# A nanobody against a bacterial glutathione peroxidase

The target is a glutathione peroxidase from a Gammaproteobacteria bacterium, a member of an enzyme family that reduces peroxides.

Target sequence: MEPNIYSINFQDSKEAEKNLEEYKGKYILIVNVASKCGLTPQYKGLKQIQDSYEKDLQVIGFPCNQFMGQEPGTDEEIQTFCKTKYDVNFPVMKKIEVNGSNTHPLYEYLKSEKTGILTEAIKWNFTKFLVDRDGNVIKRYSPQTEPSEIEEELKDIIE

Starting nanobody sequence: QVQLVESGGGLVQAGGSLRLSCAASGITFSRLALGWYRQAPGKERELVAGIAPGSFNAYYADSVKGRFTISRDNAKNTVYLQMNSLKPEDTAVYYCAANDPDDDNRMYWGQGTQVTVSS

Computed backbone of the complex, before any changes:
């Protein structure tokens, strides 16, 4: 078993195969997202993080319908929503599962004991994981942690 | 055995109010996400209001914002939907739902309660 986050494959919204290799050397903020959630306005702050750290960090969204069915749309509908409602400027990938027997390998890795981060089920929409420039998972943020709070921490981490 | 039982539905005139209740047995609501769905005749079931574990943020469908309020009472193991300024288009069967992230995001559903709004 090779616990290398960069080698884990996932699909974009058009089912093209992707991984995190293209972001090596950057911080990565990985977020499970939904369009019908009270926390969906966090897209605004996530966009701001992406704008603030364009060179040093990549935000990546993974839609998930497992929390009260709050992401029921097709991948195409999700892309349209992100663009038209929040002008999202970071990648939003194909919808995946983050808990249970069909958990995507990326989320199996993010939740694993190998990361040194508290291993728990994903509790709700907009749970965030921060990955450092070397591919180590260094922080897990709760759904209630606003992107502006994360941005304040990033000043100390990146700068 | 998990049971979710809705109550408080009925017939009401437009402009009126109803309060729906959903009591659970066999499961504890305090760590769950909770919501109310509705299904009008010939339509798909839609999420009307939802409340996350910890009760910080509620979601409301655009069609009910400002008129409906979801709340929970963990001591009574109960979730509520206060429905004000009811309109004929709110007519539907209303379903209580719970979602458990710690049990593979399992969904639990009530049997539904009819709400009929007459003009």

The site consists mostly of loops: target K36–G38, Q66–Q70, N99–G100, A121–W124 and P143–Q144, joined by the helical residue L39. Numbering runs sequentially along each chain, rather than by an antibody scheme. Both chains have an N99, so its owner is always stated.

All structures and outcomes below are computed predictions, plausible but untested by experiment. Each variant is compared with the parent sequence, the best design up to that point. Mutations are always in the nanobody.

## 1. Y59I

Y59I, in CDR2, ranks far worse than the starting design. The tyrosine lies against target K36 and C37, whereas the isoleucine variant has no reliably predicted binding mode. A short, branched side chain probably cannot cover this loop as the flat ring does.

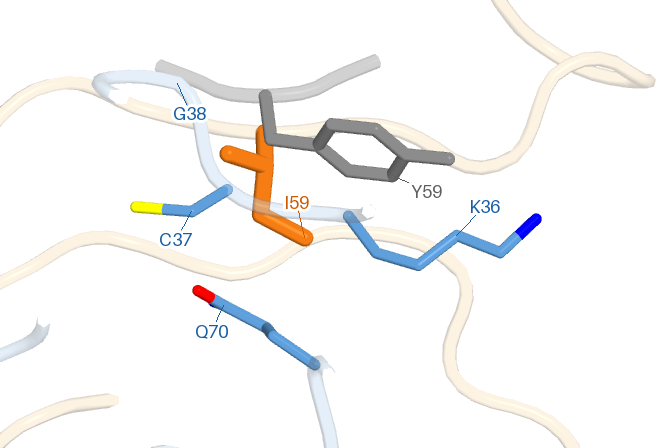
Y59I beside target K36, C37, G38 and Q70, with the old side chain gray, the new one orange and the target's residues blue. These views use one predicted model apiece and draw its polar contacts as dashes; the text follows the consensus of the predictions, so the two can differ.

## 2. F29I

The CDR1 mutation F29I ranks better and enters the parent sequence. Neither side chain makes lasting contact with the target, so the effect is presumably indirect. Elsewhere, binder A52 trades target W124 for L39, and binder N99 meets W124 but loses its hydrogen bond to the Q66 backbone. These shifts do not clearly explain the gain.

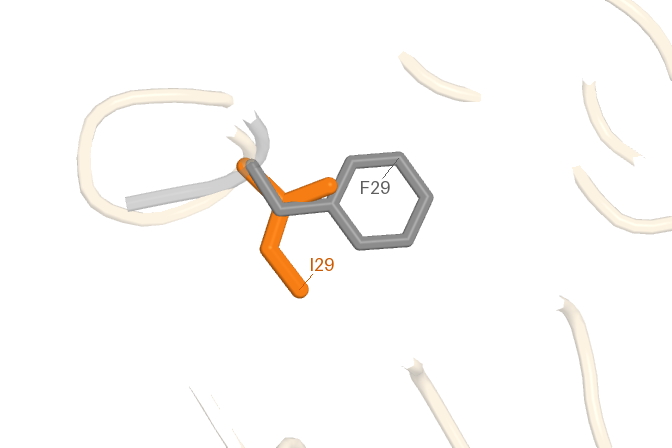
F29I, with the old binder laid onto the new pose and no target residue close enough to draw.

## 3. N57E

With N57E in CDR2, the design ranks far worse. The asparagine rests against target G38 and L39, but the glutamate finds no stable partner. The pose shifts, and the backbone of binder P53 loses a hydrogen bond to target Q144. This loop, as it stands, seems unable to position the longer, charged side chain.

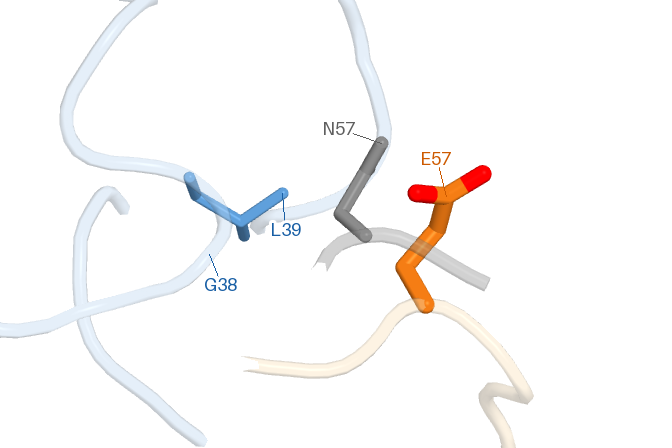
N57E near target G38 and L39.

## 4. A33G

A33G, in CDR1, ranks better and is carried forward. The alanine contacts target W124, while glycine only grazes W124 and M68. Removing the methyl group may let neighboring residues settle: binder A52 returns to W124, P101 meets target F67, and binder N99 regains its hydrogen bond to the Q66 backbone.

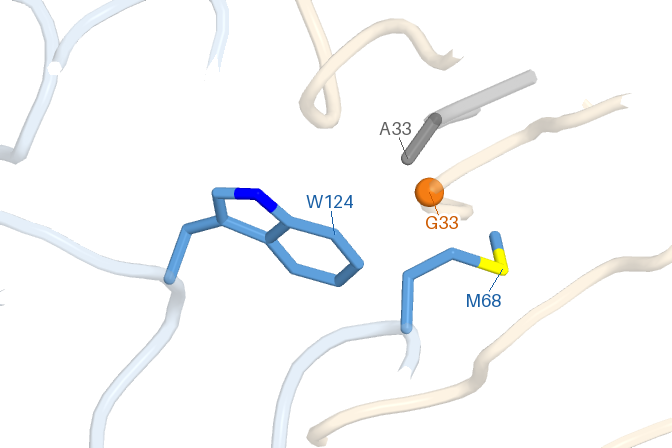
A33G beside target M68 and W124.

## 5. G33A/S55G/N57E

The combination G33A/S55G/N57E ranks better, making the parent sequence F29I/S55G/N57E relative to the start. The restored alanine contacts target M68 and W124. In CDR2, G55 gives up the serine's marginal contact with target L39 and Q144. E57 keeps the asparagine's packing against G38 and L39 and adds hydrogen bonds to the G38 backbone and W124. Between them, binder F56 now lies against target W124, P143 and Q144.

This sequence differs from variant 3 only by S55G, so the glycine is what makes glutamate acceptable here. Its backbone freedom probably lets CDR2 place both F56 and E57.

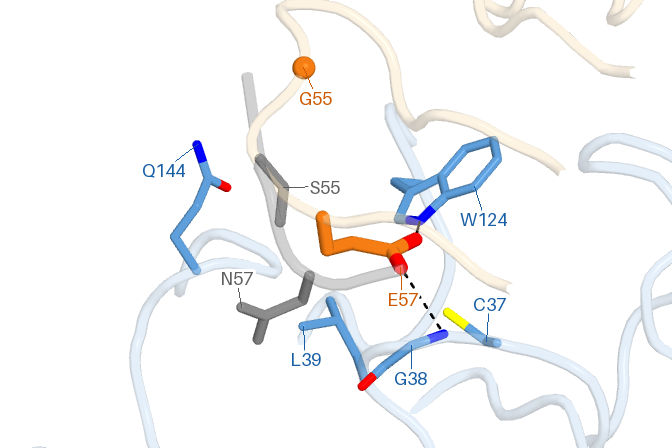
N57E and S55G with target C37, G38, L39, W124 and Q144.

## 6. F56I/E57F/N99L

F56I/E57F/N99L ranks far worse, and no dependable pose emerges. The variant removes the ring beside target W124 and P143, the carboxylate that bonds to G38 and W124, and the CDR3 amide that bonds to the backbone of Q66 and M68. Hydrophobic side chains cannot supply those hydrogen bonds, but the blame cannot be divided among the mutations.

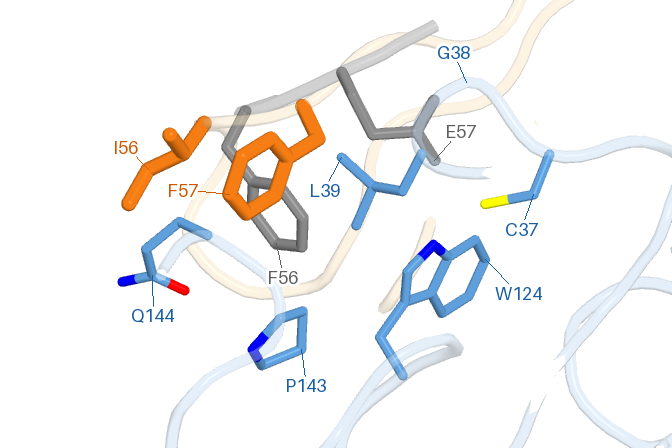
E57F and F56I with target G38, L39, W124, P143 and Q144.

## 7. N105L

In CDR3, N105L ranks far worse. The asparagine hydrogen-bonds to the target's Q66 backbone and to target N99, and it contacts Q66 and F67. Leucine keeps only the packing with Q66, and binder N99 also loses its Q66 bond and F67 contact. Similar size evidently does not make up for the missing amide.

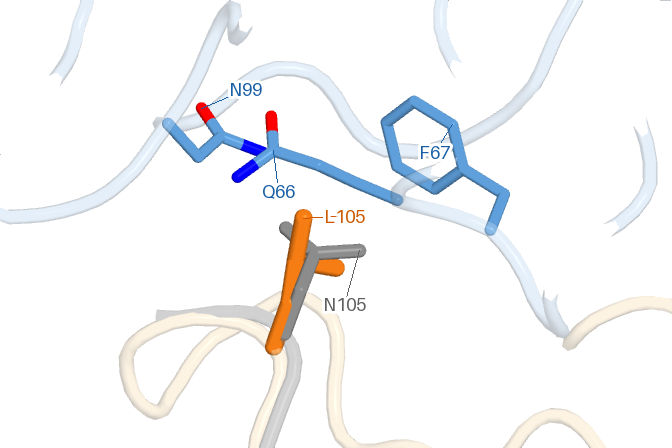
N105L beside target Q66, F67 and N99.

## 8. E57N

Reverting with E57N ranks worse. Asparagine still lies against target G38 and L39, but the hydrogen bonds to the G38 backbone and W124 disappear. With G55 in place, the longer glutamate appears to reach donors that asparagine misses, so E57 stays.

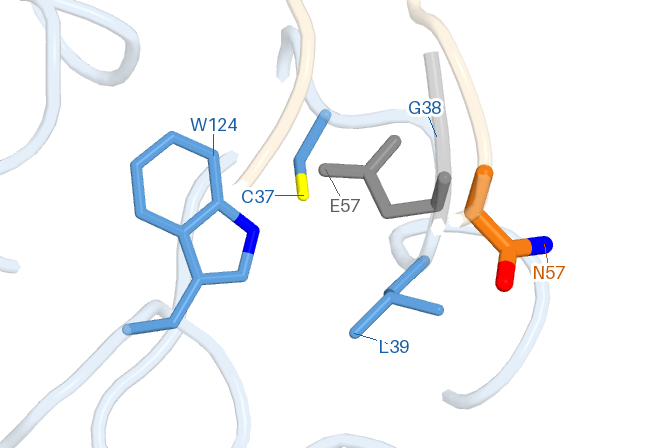
E57N with target C37, G38, L39 and W124.

## 9. A52S/P53E/A98S

A52S/P53E/A98S ranks far worse, leaving the binder's placement uncertain. In the parent sequence, A52 and P53 of CDR2 sit against target W124, while A98 of CDR3 only brushes M68. Polar groups may suit the tryptophan's ring poorly, and losing proline may loosen the loop, though the effects cannot be separated here.

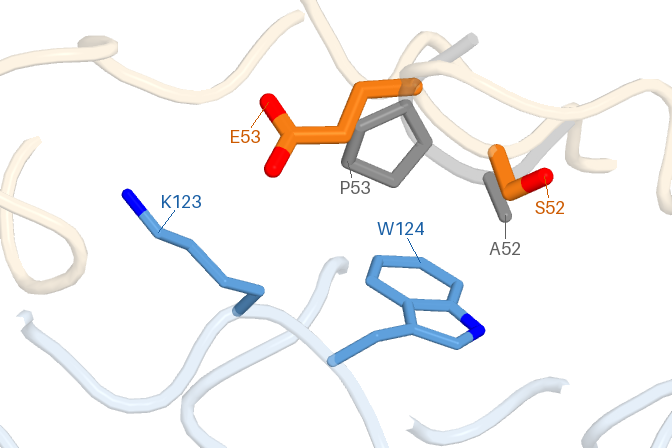
P53E and A52S near target K123 and W124, with the variant laid onto the earlier design's pose.

## 10. A58L/N99R/N105T

A58L/N99R/N105T ranks far worse and yields no trustworthy complex. Binder A58, in CDR2, has only glancing contact with target G38, but both CDR3 asparagines hydrogen-bond to the backbone of the target's Q66–M68 stretch. A long arginine and a short threonine are unlikely to reproduce that geometry, although the leucine may also contribute.

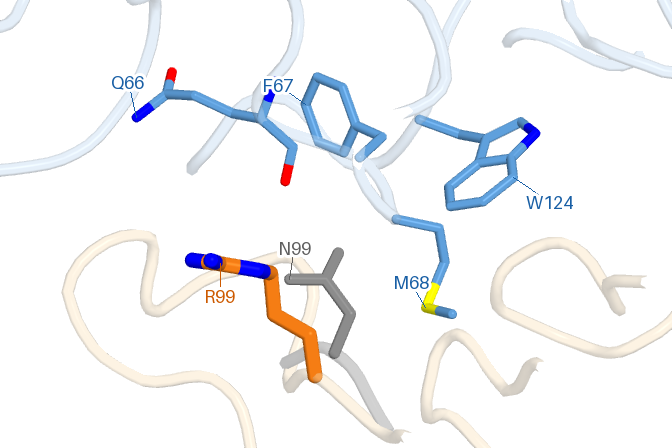
Binder N99R near target Q66, F67, M68 and W124, with the variant laid onto the earlier design's pose.

## 11. P53I

On its own, P53I ranks far worse. Proline contacts target W124, but with isoleucine the model cannot settle on a pose. Since isoleucine is also nonpolar, the important feature is probably proline's compact shape or its restraint of the CDR2 backbone.

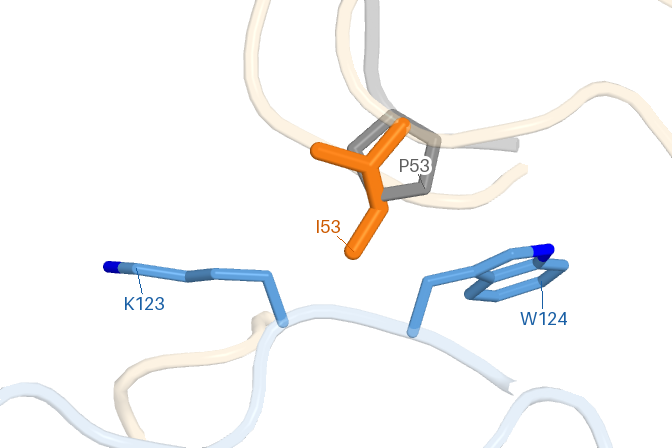
P53I near target K123 and W124, with the variant laid onto the earlier design's pose.

## 12. E57R/A98S/N105S

The variant E57R/A98S/N105S ranks far worse, with no credible docking arrangement. Arginine cannot accept the hydrogen bonds that E57 receives from target G38 and W124, and serine may be too short to link target Q66 and N99 as N105 does. A98S changes a residue at the fringe of target M68. No individual effect is isolated.

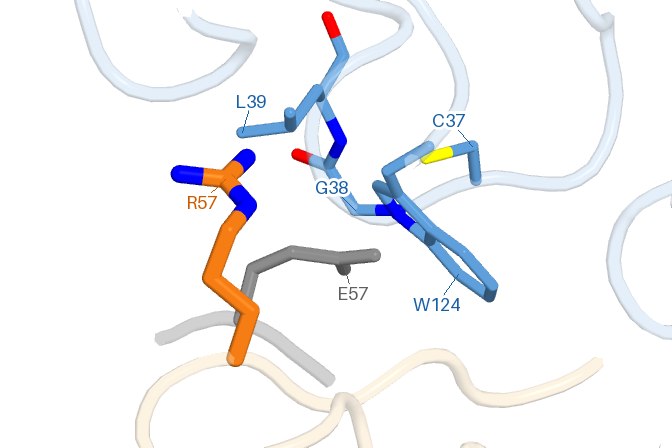
E57R near target C37, G38, L39 and W124, with the variant laid onto the earlier design's pose.

## 13. N105V

N105V ranks far worse. Valine touches target Q66 and N99 but cannot form the asparagine's hydrogen bonds to them. As with leucine, binder N99 loses its hold on target Q66 and F67, and a new bond from the P101 backbone to target N99 does not compensate. N105 thus seems to support its CDR3 neighbor as well as making its own contacts.

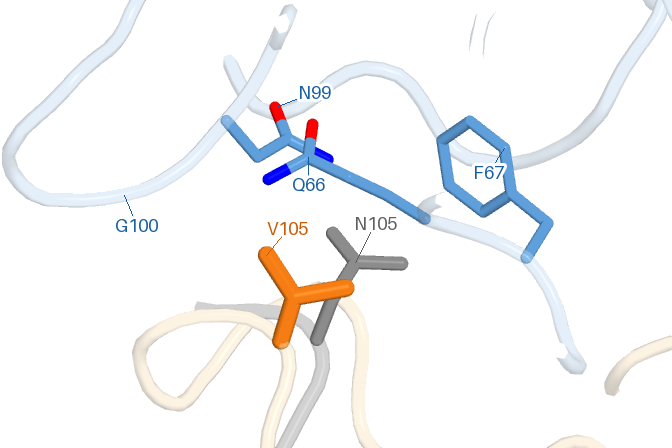
N105V with target Q66, F67, N99 and G100.

## 14. F56H

With F56H, the nanobody ranks far worse. Phenylalanine fits against target W124, P143 and Q144, whereas histidine makes no persistent contact. An aromatic ring alone is apparently insufficient, perhaps because imidazole is too small and polar for this patch.

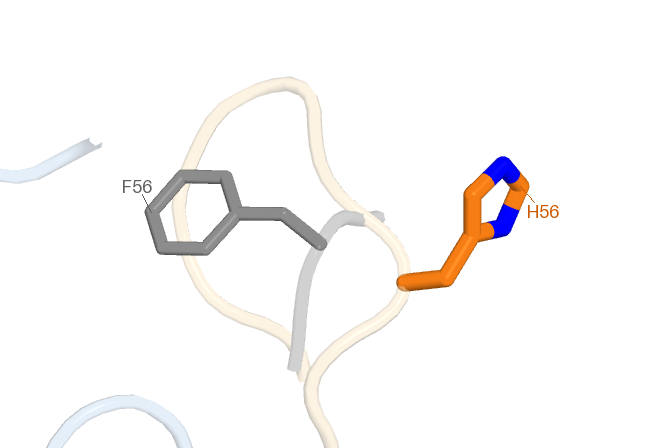
F56H, with the old binder laid onto the new pose and no target residue near enough to draw.

## 15. L34R

The CDR1 mutation L34R ranks worse. Both residues only skim target M68, so the contacts do not account for the result. This position usually faces into a nanobody's core, where a charge could be disruptive.

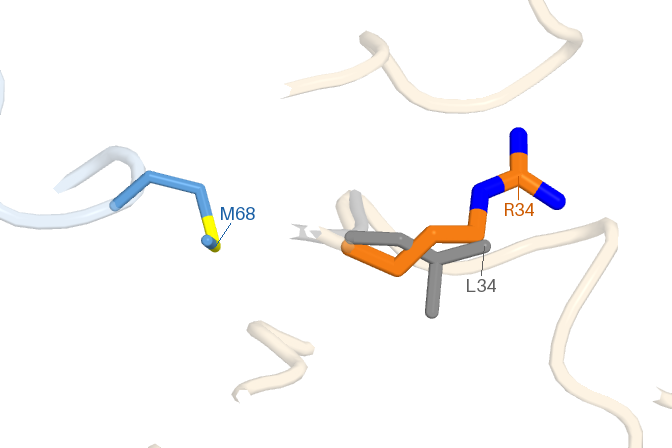
L34R near target M68.

## 16. P53W

P53W ranks far worse. Tryptophan preserves proline's contact with target W124 and adds K123, while binder N99 loses contact with F67. Together with P53I, this suggests that added nonpolar bulk cannot replace proline's fit and its control of the loop.

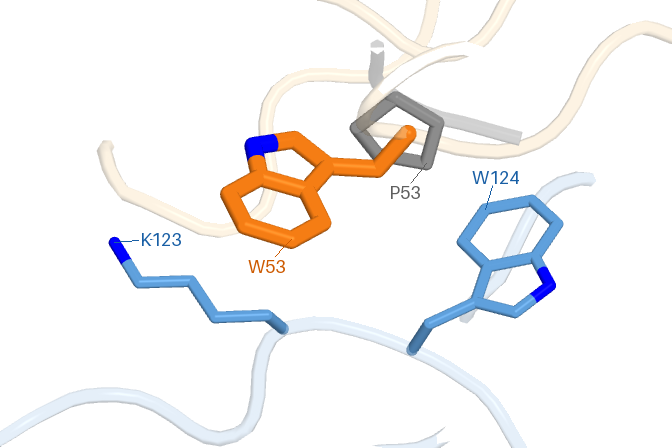
P53W beside target K123 and W124.

## 17. F56N

F56N ranks far worse. The asparagine holds none of phenylalanine's contacts with target W124, P143 and Q144, and neighboring E57 loses its hydrogen bonds to G38 and W124. As with histidine, a smaller polar group leaves the patch, and here the loss suggests that F56 also helps position the glutamate.

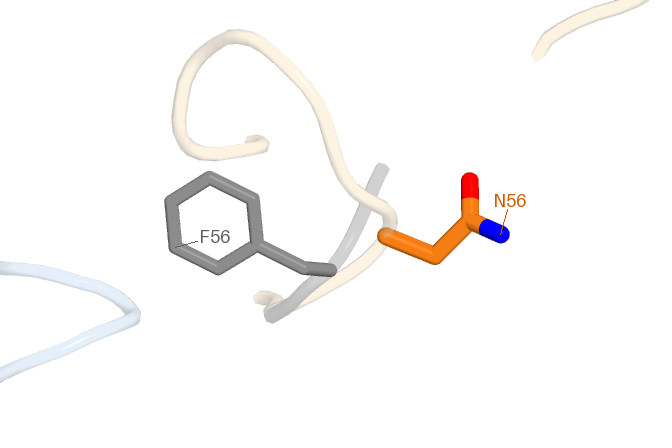
F56N, with the old binder laid onto the new pose and no target residue within drawing distance.

## 18. E57V

Finally, E57V ranks far worse. Valine keeps neither the glutamate's hydrogen bonds to target G38 and W124 nor its packing against G38 and L39. Binder F56 also moves off W124 and P143 and toward L39, suggesting that these adjacent CDR2 residues depend on each other.

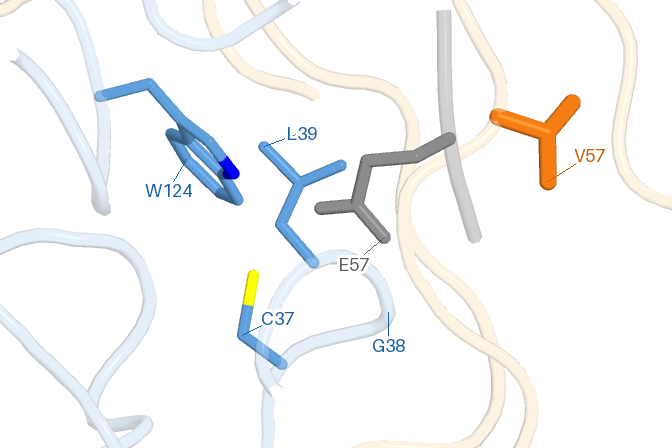
E57V near target C37, G38, L39 and W124.

## What the target asks of a binder

The best design is variant 5, carrying F29I/S55G/N57E. It ranks far better than the start, and its interface is predicted with confidence.

Final sequence: QVQLVESGGGLVQAGGSLRLSCAASGITISRLALGWYRQAPGKERELVAGIAPGGFEAYYADSVKGRFTISRDNAKNTVYLQMNSLKPEDTAVYYCAANDPDDDNRMYWGQGTQVTVSS

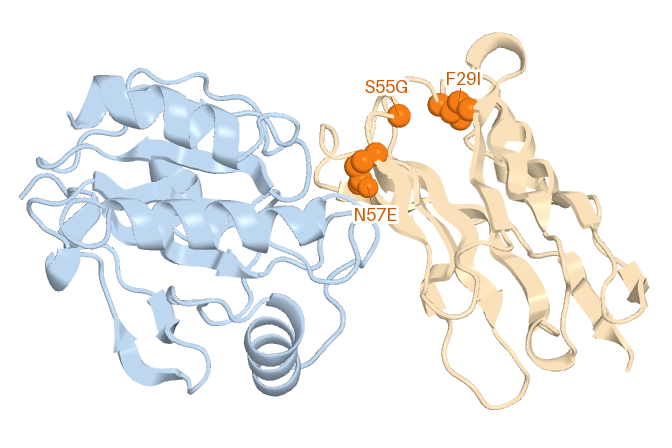
The final complex, with the target pale blue, the binder pale orange and the side chains that differ from the start as orange spheres.

In CDR2, the predictions favor a compact surface against target W124, formed by A52 and especially P53, with the nonpolar ring of F56 extending to P143 and Q144. E57 accepts hydrogen bonds from target G38 and W124, but is favored only alongside G55. The ring of Y59 covers target K36 and C37. In CDR1, isoleucine is preferred to phenylalanine at position 29, and position 33 accommodates alanine or glycine.

In CDR3, the predictions favor asparagine at 105, bonding to the target's Q66 backbone and N99. Binder N99 bonds to the same backbone stretch, though it is changed only in combinations. The salt bridge from binder D102 to target K123 and the bond from framework Y37 to the M68 backbone are also present, but their importance is untested.

The changes to avoid are bulkier residues at 53, smaller polar ones at 56, aliphatic replacements at 57, 59 or 105, and arginine at 34. Overall, the modelled site prefers well-placed hydrogen bonds to its loop backbones, combined with closely fitted rings around W124.